Designing a minibinder against a Bacteroidota ferredoxin

A surface rich in aspartate and glutamate is an awkward thing to bind. Its carboxylates are comfortable in water, and a partner that covers them has to make up for the water it displaces. The site on this ferredoxin from Bacteroidota poses that problem, with many acidic side chains interspersed with lysines and nonpolar residues.

The target sequence: MGKIIFHFEDKTKPSLSFEMEEGDSVLDIAEDNDVELNHNCGGVCACSTCHVYVEKGMDLLQEISDKEEDFIDRARNPKLNSRLGCQCVLEDEGTIEVTIPDQTDIIGHH

The starting binder, 85 residues long: PSRRARLLARARIIIIEAIIVFIRAKGGMASSRDIREFRNFLINLLETGAYSKDVEKFIPKSSSDRREFRRLIQELLAVRRALRQ

Here is the predicted structure of the unmutated complex.
């Protein structure tokens, strides 16, 4: 049984935690639990709007691909721990922690 | 050498490679303090799986250097995954 903790760059939002199973993506859990995470691509790795920062547990997630890297380079404020939430698929049991960036001024999401 | 010893030796090589890229990305102007902080960031990542809050300090400006850092970090995390097994 895995676990995800969502932190928010927007300091008005408290951290939330949910159960997460192998095969679930960060985006899947966000959508299932009504956590605000923008996504223009419907989870198919075609945009950068589901951008998250992986704070802990990167080694529990599916490896980043070159295609994902291309979209991360287009994200707002990319970091070394940037991932696309739709590509962060849990592959091993454990806890991951992610930070959802403040995306209130992103034009074109939904 | 034991499986654990081989994996830790691999991790040390990866960390050295990452430090070389870090110095190059700084145009040879990385201080001893910068190098020590970056090495400690990588060691903590290996030991705990956590990215320190200081990850922003280590972001290279060029996209090719960022990709190389992410590749080396993925290799380091693969060692962490293997050490769990």
């Amino acid at each position: 049984m895995g676990k995800i903790i969502f932190h928010f760059e927007d300091k008005t939002k408290p951290s939330l935690s949910f159960e997460m199973e192998e095969g679930d993506s960060v985006l899947d859990i966000a959508e299932d639990n009504d956590v605000e995470l923008n996504h223009n691509c419907g989870g198919v790795c075609a945009c950068s709007t589901c951008h998250v920062y992986v704070e802990k547990g990167m080694d529990l997630l599916q490896e980043i691909s070159d295609k994902e890297e291309d979209f991360i380079d287009r994200a707002r404020n990319p970091k070394l721990n940037s991932r696309l939430g739709c590509q962060c698929v849990l592959e091993d049991e454990g806890t991951i922690e992610v930070t959802i960036p403040d995306q209130t001024d992103i034009i074109g999401h939904h | 050498p034991s499986r654990r010893a081989r994996l830790l030796a691999r991790a040390r090589i990866i960390i050295i490679e990452a430090i070389i890229v870090f110095i190059r990305a700084k145009g040879g102007m990385a201080s001893s303090r910068d190098i020590r902080e970056f090495r400690n960031f990588l060691i903590n990542l290996l030991e705990t799986g956590a990215y320190s809050k200081d990850v922003e300090k280590f972001i290279p400006k060029s996209s090719s250097d960022r990709r190389e850092f992410r590749r080396l970090i993925q290799e380091l995390l693969a060692v962490r995954r293997a050490l769990r097994q």

All structures and outcomes here are computed, and only experiments could confirm them. The binder meets the target through a loop and its third helix. Each mutant is made from, and compared with, the best design so far, called the reference.

L77K puts lysine in place of a helix 3 leucine that rests against the target's M58 and D59. The mutant ranks far lower, and leucine stays. No reliable bound arrangement emerges, so there are no new contacts to inspect. A positive charge might seem to suit D59, but it probably cannot replace a nonpolar surface against the methionine.

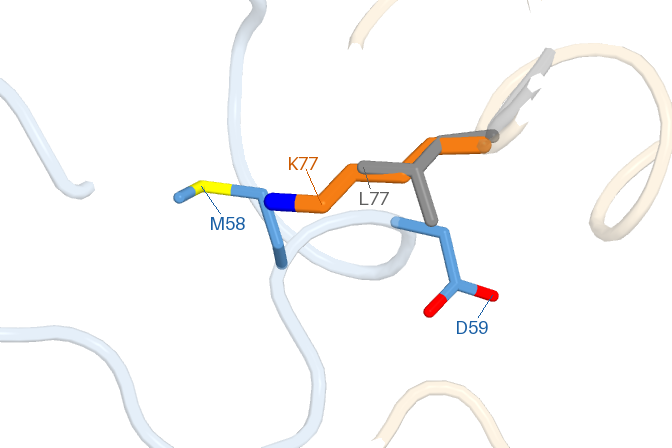
L77K, laid onto the reference pose near M58 and D59, with the old side chain gray, the new one orange and target residues blue. These views use one predicted model apiece and draw its polar contacts as dashes; the text counts only contacts that most of the models share.

Q74L replaces a helix 3 glutamine that touches the target's I64. The modelled interface deteriorates. Leucine still touches I64, so the contacts do not explain the loss, and glutamine is kept.

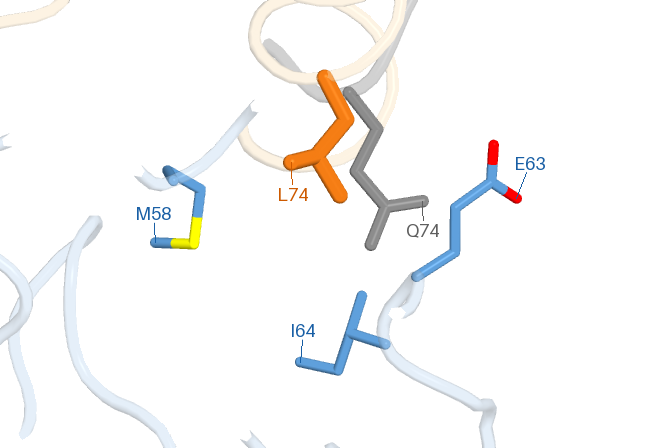
Q74L beside target residues M58, E63 and I64.

R80H changes an arginine on the same helix that lies against the target's D59 and forms a salt bridge with it. This is predicted to impair binding severely, and the binder can no longer be placed with confidence. Histidine is shorter and mostly neutral, so it may lack both the reach and the charge for this spot.

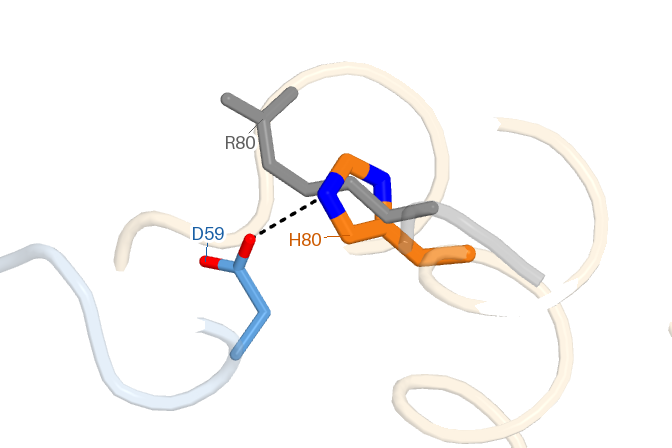
R80H beside target residue D59.

In the binder's loop, Y51F removes the hydroxyl from a tyrosine that contacts the target's E55, M58 and N81 and shares a backbone hydrogen bond with E55. The mutant ranks higher and becomes the reference. Phenylalanine keeps the hydrogen bond and the contacts with M58 and N81, though it no longer leans on E55. Elsewhere, binder R84 gains a hydrogen bond to the backbone of target D59. A plain ring appears sufficient, but why it does better is unclear.

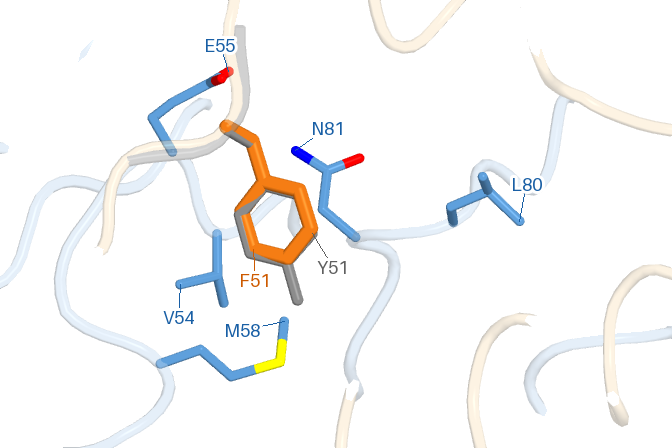
Y51F among target residues V54, E55, M58, L80 and N81.

I59T puts a small polar residue where a loop isoleucine touches the target's K79. The modelled interface improves greatly, and the change joins F51 in the reference. Threonine contacts both K79 and L80 and hydrogen-bonds to the L80 backbone. Binder P60 now meets L80 too, and binder R66 forms a salt bridge with target D73. The hydroxyl probably pins the loop where its neighbours can also engage.

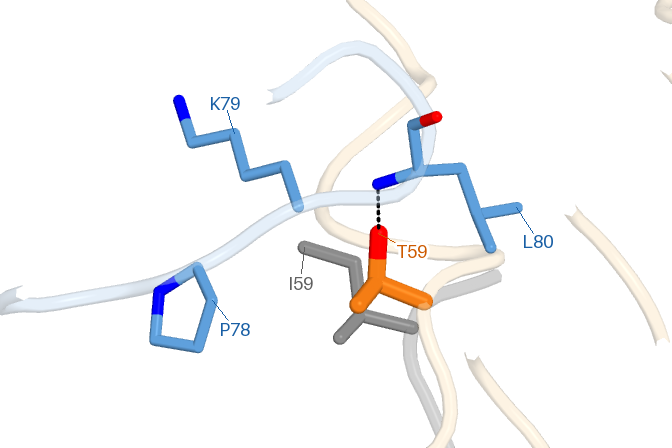
I59T beside target residues P78, K79 and L80.

F51Y restores the hydroxyl to the ring that sits against the target's M58 and N81. The ranking barely moves, so F51 stays. Tyrosine makes the same contacts, including the backbone bond to E55. Phenylalanine's earlier advantage seems to depend on the rest of the design, which now includes T59.

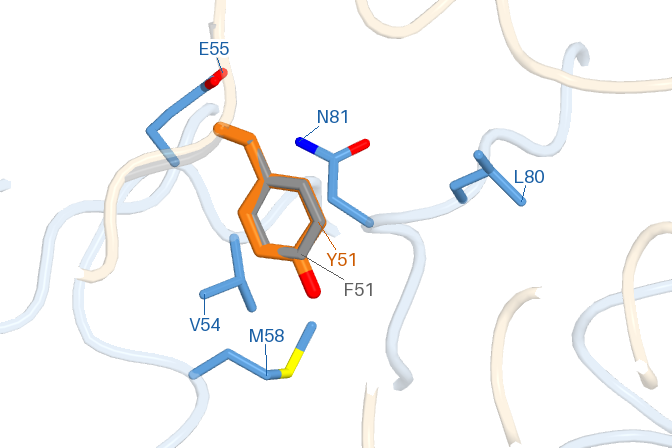
F51Y among target residues V54, E55, M58, L80 and N81.

R84K alters a helix 3 arginine that pairs with the target's D59 and D92. The two designs perform about equally in silico, and arginine is retained. Lysine pairs only with D59, suggesting that this position's link to D92 is dispensable.

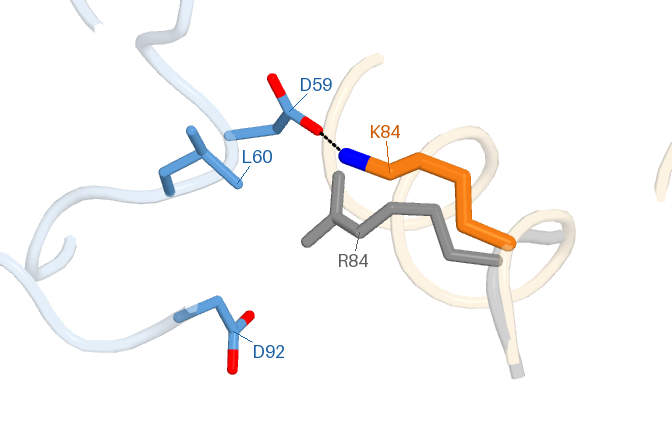
R84K near target residues D59, L60 and D92.

E56D shortens a loop glutamate that lies along the target's K79 and forms a salt bridge with it. Predicted binding is essentially unchanged, and the reference stands. Aspartate touches K79 without the salt bridge, and binder T59 stops packing against target L80. The ion pair may be worth little, as is common where water competes for the charges.

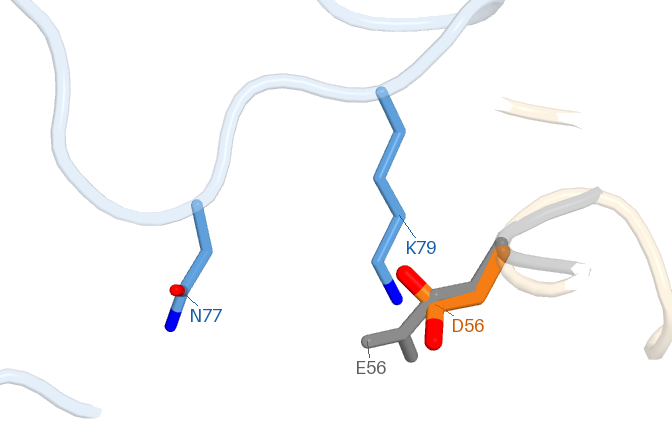
E56D near target residues N77 and K79.

F51W enlarges the loop's ring next to the target's M58 and N81. By the score it is roughly a tie, which leaves F51 in place. Tryptophan keeps the existing contacts and also presses on target E55 and L80, but binder A50 loses touch with target K56, and binder R70 with L80. The gains and losses may cancel.

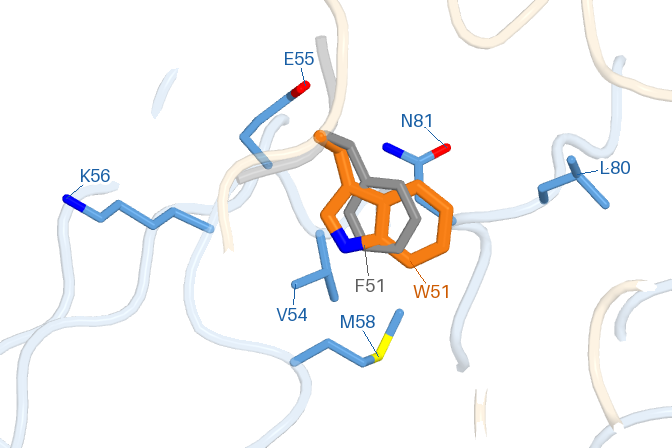
F51W among target residues V54, E55, K56, M58, L80 and N81.

S63T adds a methyl group to a helix 3 serine that only grazes the target's D73. The mutant ranks about level and is not adopted. Threonine makes fuller contact with D73, while binder R70 loses its hydrogen bond to the target's K79 backbone and its contact with L80. A local gain again seems to be paid for nearby.

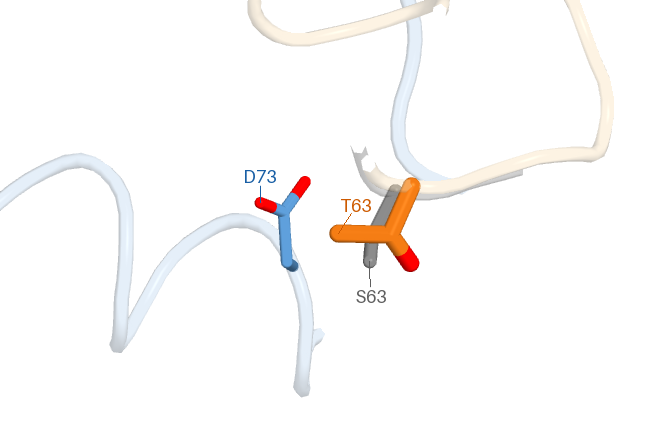
S63T beside target residue D73.

R81Y replaces a helix 3 arginine that forms salt bridges with the target's E91 and D92. It underperforms the reference in silico. Tyrosine rests on D92 and hydrogen-bonds to it, but the salt bridges are gone, as is the one between binder R84 and D92. A neutral ring is probably a poor substitute for a positive charge beside these acids.

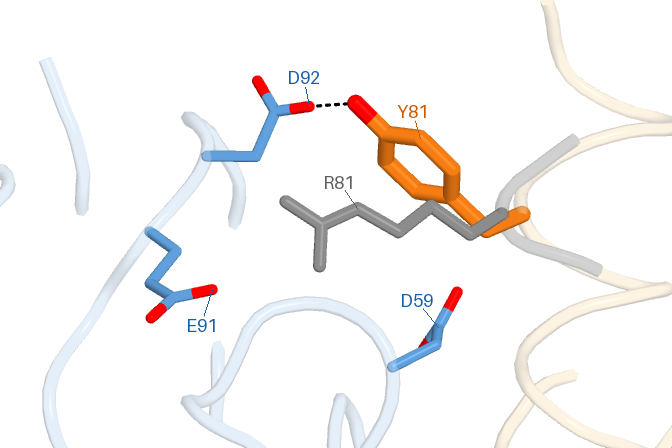
R81Y near target residues D59, E91 and D92.

E56Q removes the charge from the loop glutamate paired with the target's K79. The modelled interface holds steady, and E56 remains. Glutamine still lies against K79 without a salt bridge, which supports the idea that this charge contributes little.

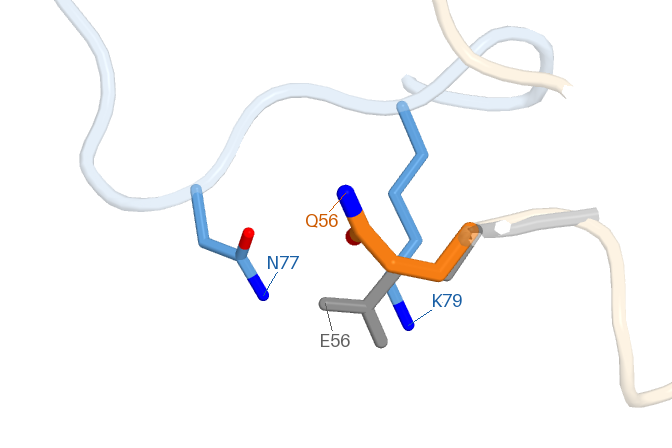
E56Q near target residues N77 and K79.

F69L swaps a helix 3 phenylalanine, in contact with the target's L80, for leucine. The change is predicted to improve binding and is carried forward with F51 and T59. Leucine still meets L80. Binder R70 now touches target I72, and binder R67 trades a salt bridge with target D73 for one with D66. The smaller side chain may let the helix settle more comfortably.

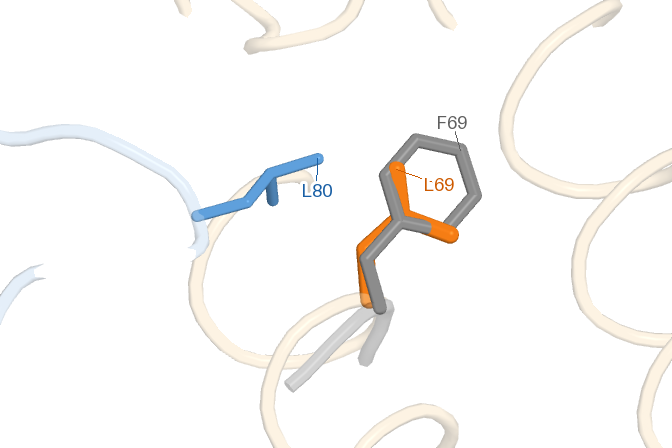
F69L beside target residue L80.

F51T puts a small polar side chain in place of the ring that contacts the target's M58 and N81. The result is inferior by the score. Threonine keeps the backbone bond and the N81 contact, and adds hydrogen bonds to N81 and the E55 backbone, but it loses M58. Binder T59, R70 and R81 also give up contacts with target L80, I72 and E91, respectively. The extra hydrogen bonds apparently cannot make up for a ring covering the methionine.

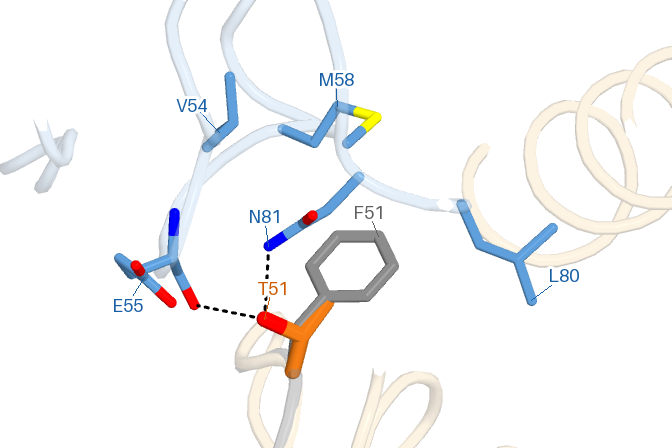
F51T among target residues V54, E55, M58, L80 and N81.

G49Q gives a side chain to a loop glycine whose backbone hydrogen-bonds to that of the target's G57. This mutant ranks lower. Glutamine keeps the bond and touches target K56, G57 and D59, but binder A50 loses K56, binder R70 loses I72, and binder R67 switches from D66 back to D73. Glycine may allow a close approach or a backbone shape that glutamine disturbs.

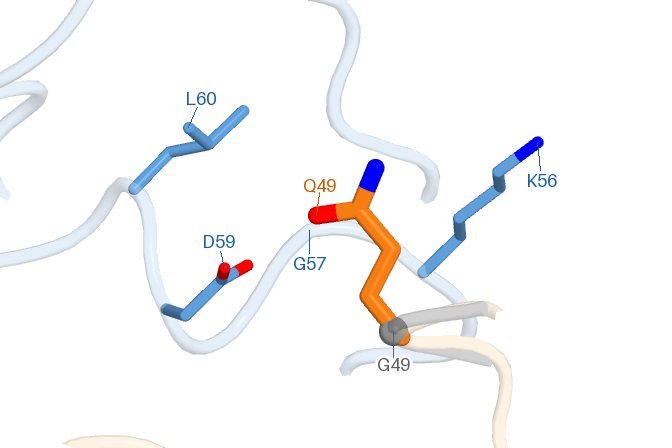
G49Q near target residues K56, G57, D59 and L60.

T59I returns isoleucine to the loop position where threonine touches the target's K79 and L80 and bonds to the L80 backbone. The modelled interface deteriorates, so threonine stays. Isoleucine reaches only K79, and binder V55, P60 and R66 lose their respective contacts with target N81, L80 and P78. This fits the view that the hydroxyl helps to position the surrounding loop.

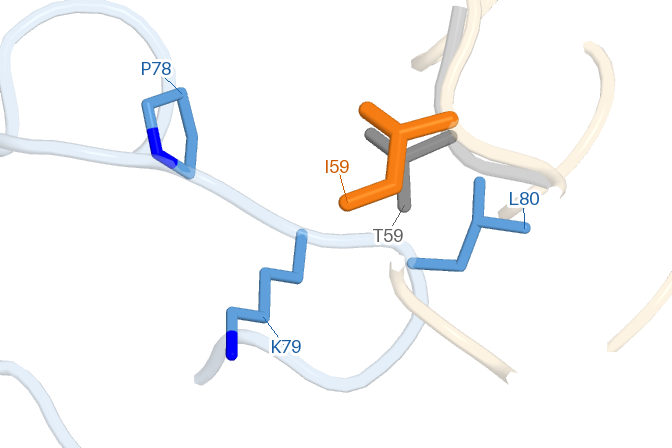
T59I beside target residues P78, K79 and L80.

R80K substitutes lysine for the arginine that rests on the target's D59 and pairs with its charge. Little effect on binding is predicted, and R80 is kept. Lysine touches D59 without a salt bridge, while binder R81 moves from target E91 and D92 to E63. Taken with the histidine result, this suggests that a long, flexible, positive side chain matters more than the particular salt bridge.

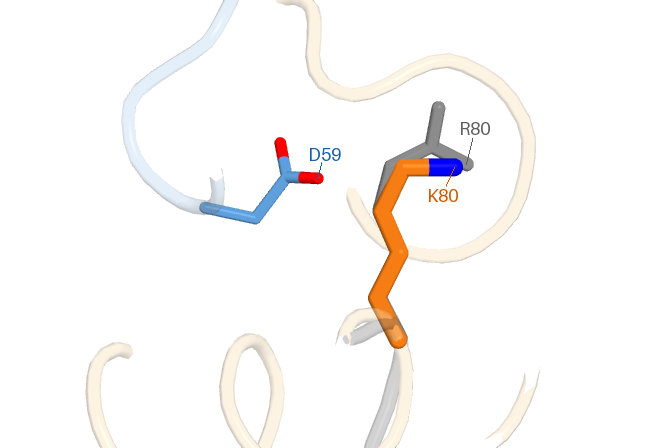
R80K beside target residue D59.

R84K is tried again, now with L69 present, on the arginine that bridges the target's D59 and D92. It ranks alongside the reference without replacing it. As before, lysine holds only D59, which appears to be enough.

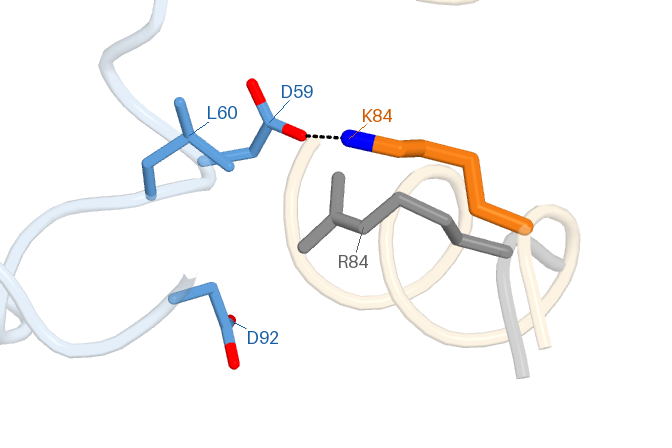
R84K in the L69 background, near target residues D59, L60 and D92.

The best design overall carries Y51F, I59T and F69L. It ranks far higher than the start, and its interface is predicted with confidence.

Its sequence: PSRRARLLARARIIIIEAIIVFIRAKGGMASSRDIREFRNFLINLLETGAFSKDVEKFTPKSSSDRRELRRLIQELLAVRRALRQ

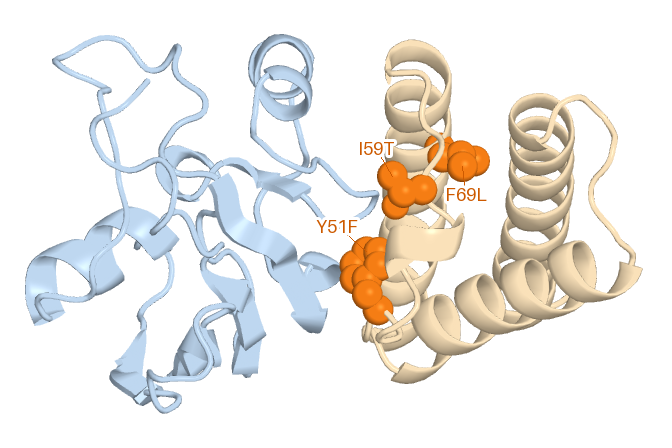
The whole final complex, with the target pale blue, the binder pale orange and the side chains that differ from the start as orange spheres.

The predictions favor a binder that covers the target's M58 and L80 with nonpolar side chains and fastens its loop to the target's backbone. In that loop, they favor glycine at 49, an aromatic ring at 51 and, above all, threonine at 59, with its hydrogen bond to L80. On helix 3, leucine suits 77 against M58 and is preferred to phenylalanine at 69 against L80, while glutamine is preferred to leucine at 74.

Around these contacts, the predictions favor long, positive side chains facing the target's acids. Binder arginines 66, 67 and 70 pair with the stretch from D66 to D73, though they are never varied here. Arginine suits 81, and either arginine or lysine serves at 80 and 84. Positions 56 and 63 tolerate the conservative changes tried. The things to avoid are lysine at 77 and histidine at 80 most of all, followed by giving up the ring at 51, the hydroxyl at 59 or the charge at 81, and adding bulk at 49.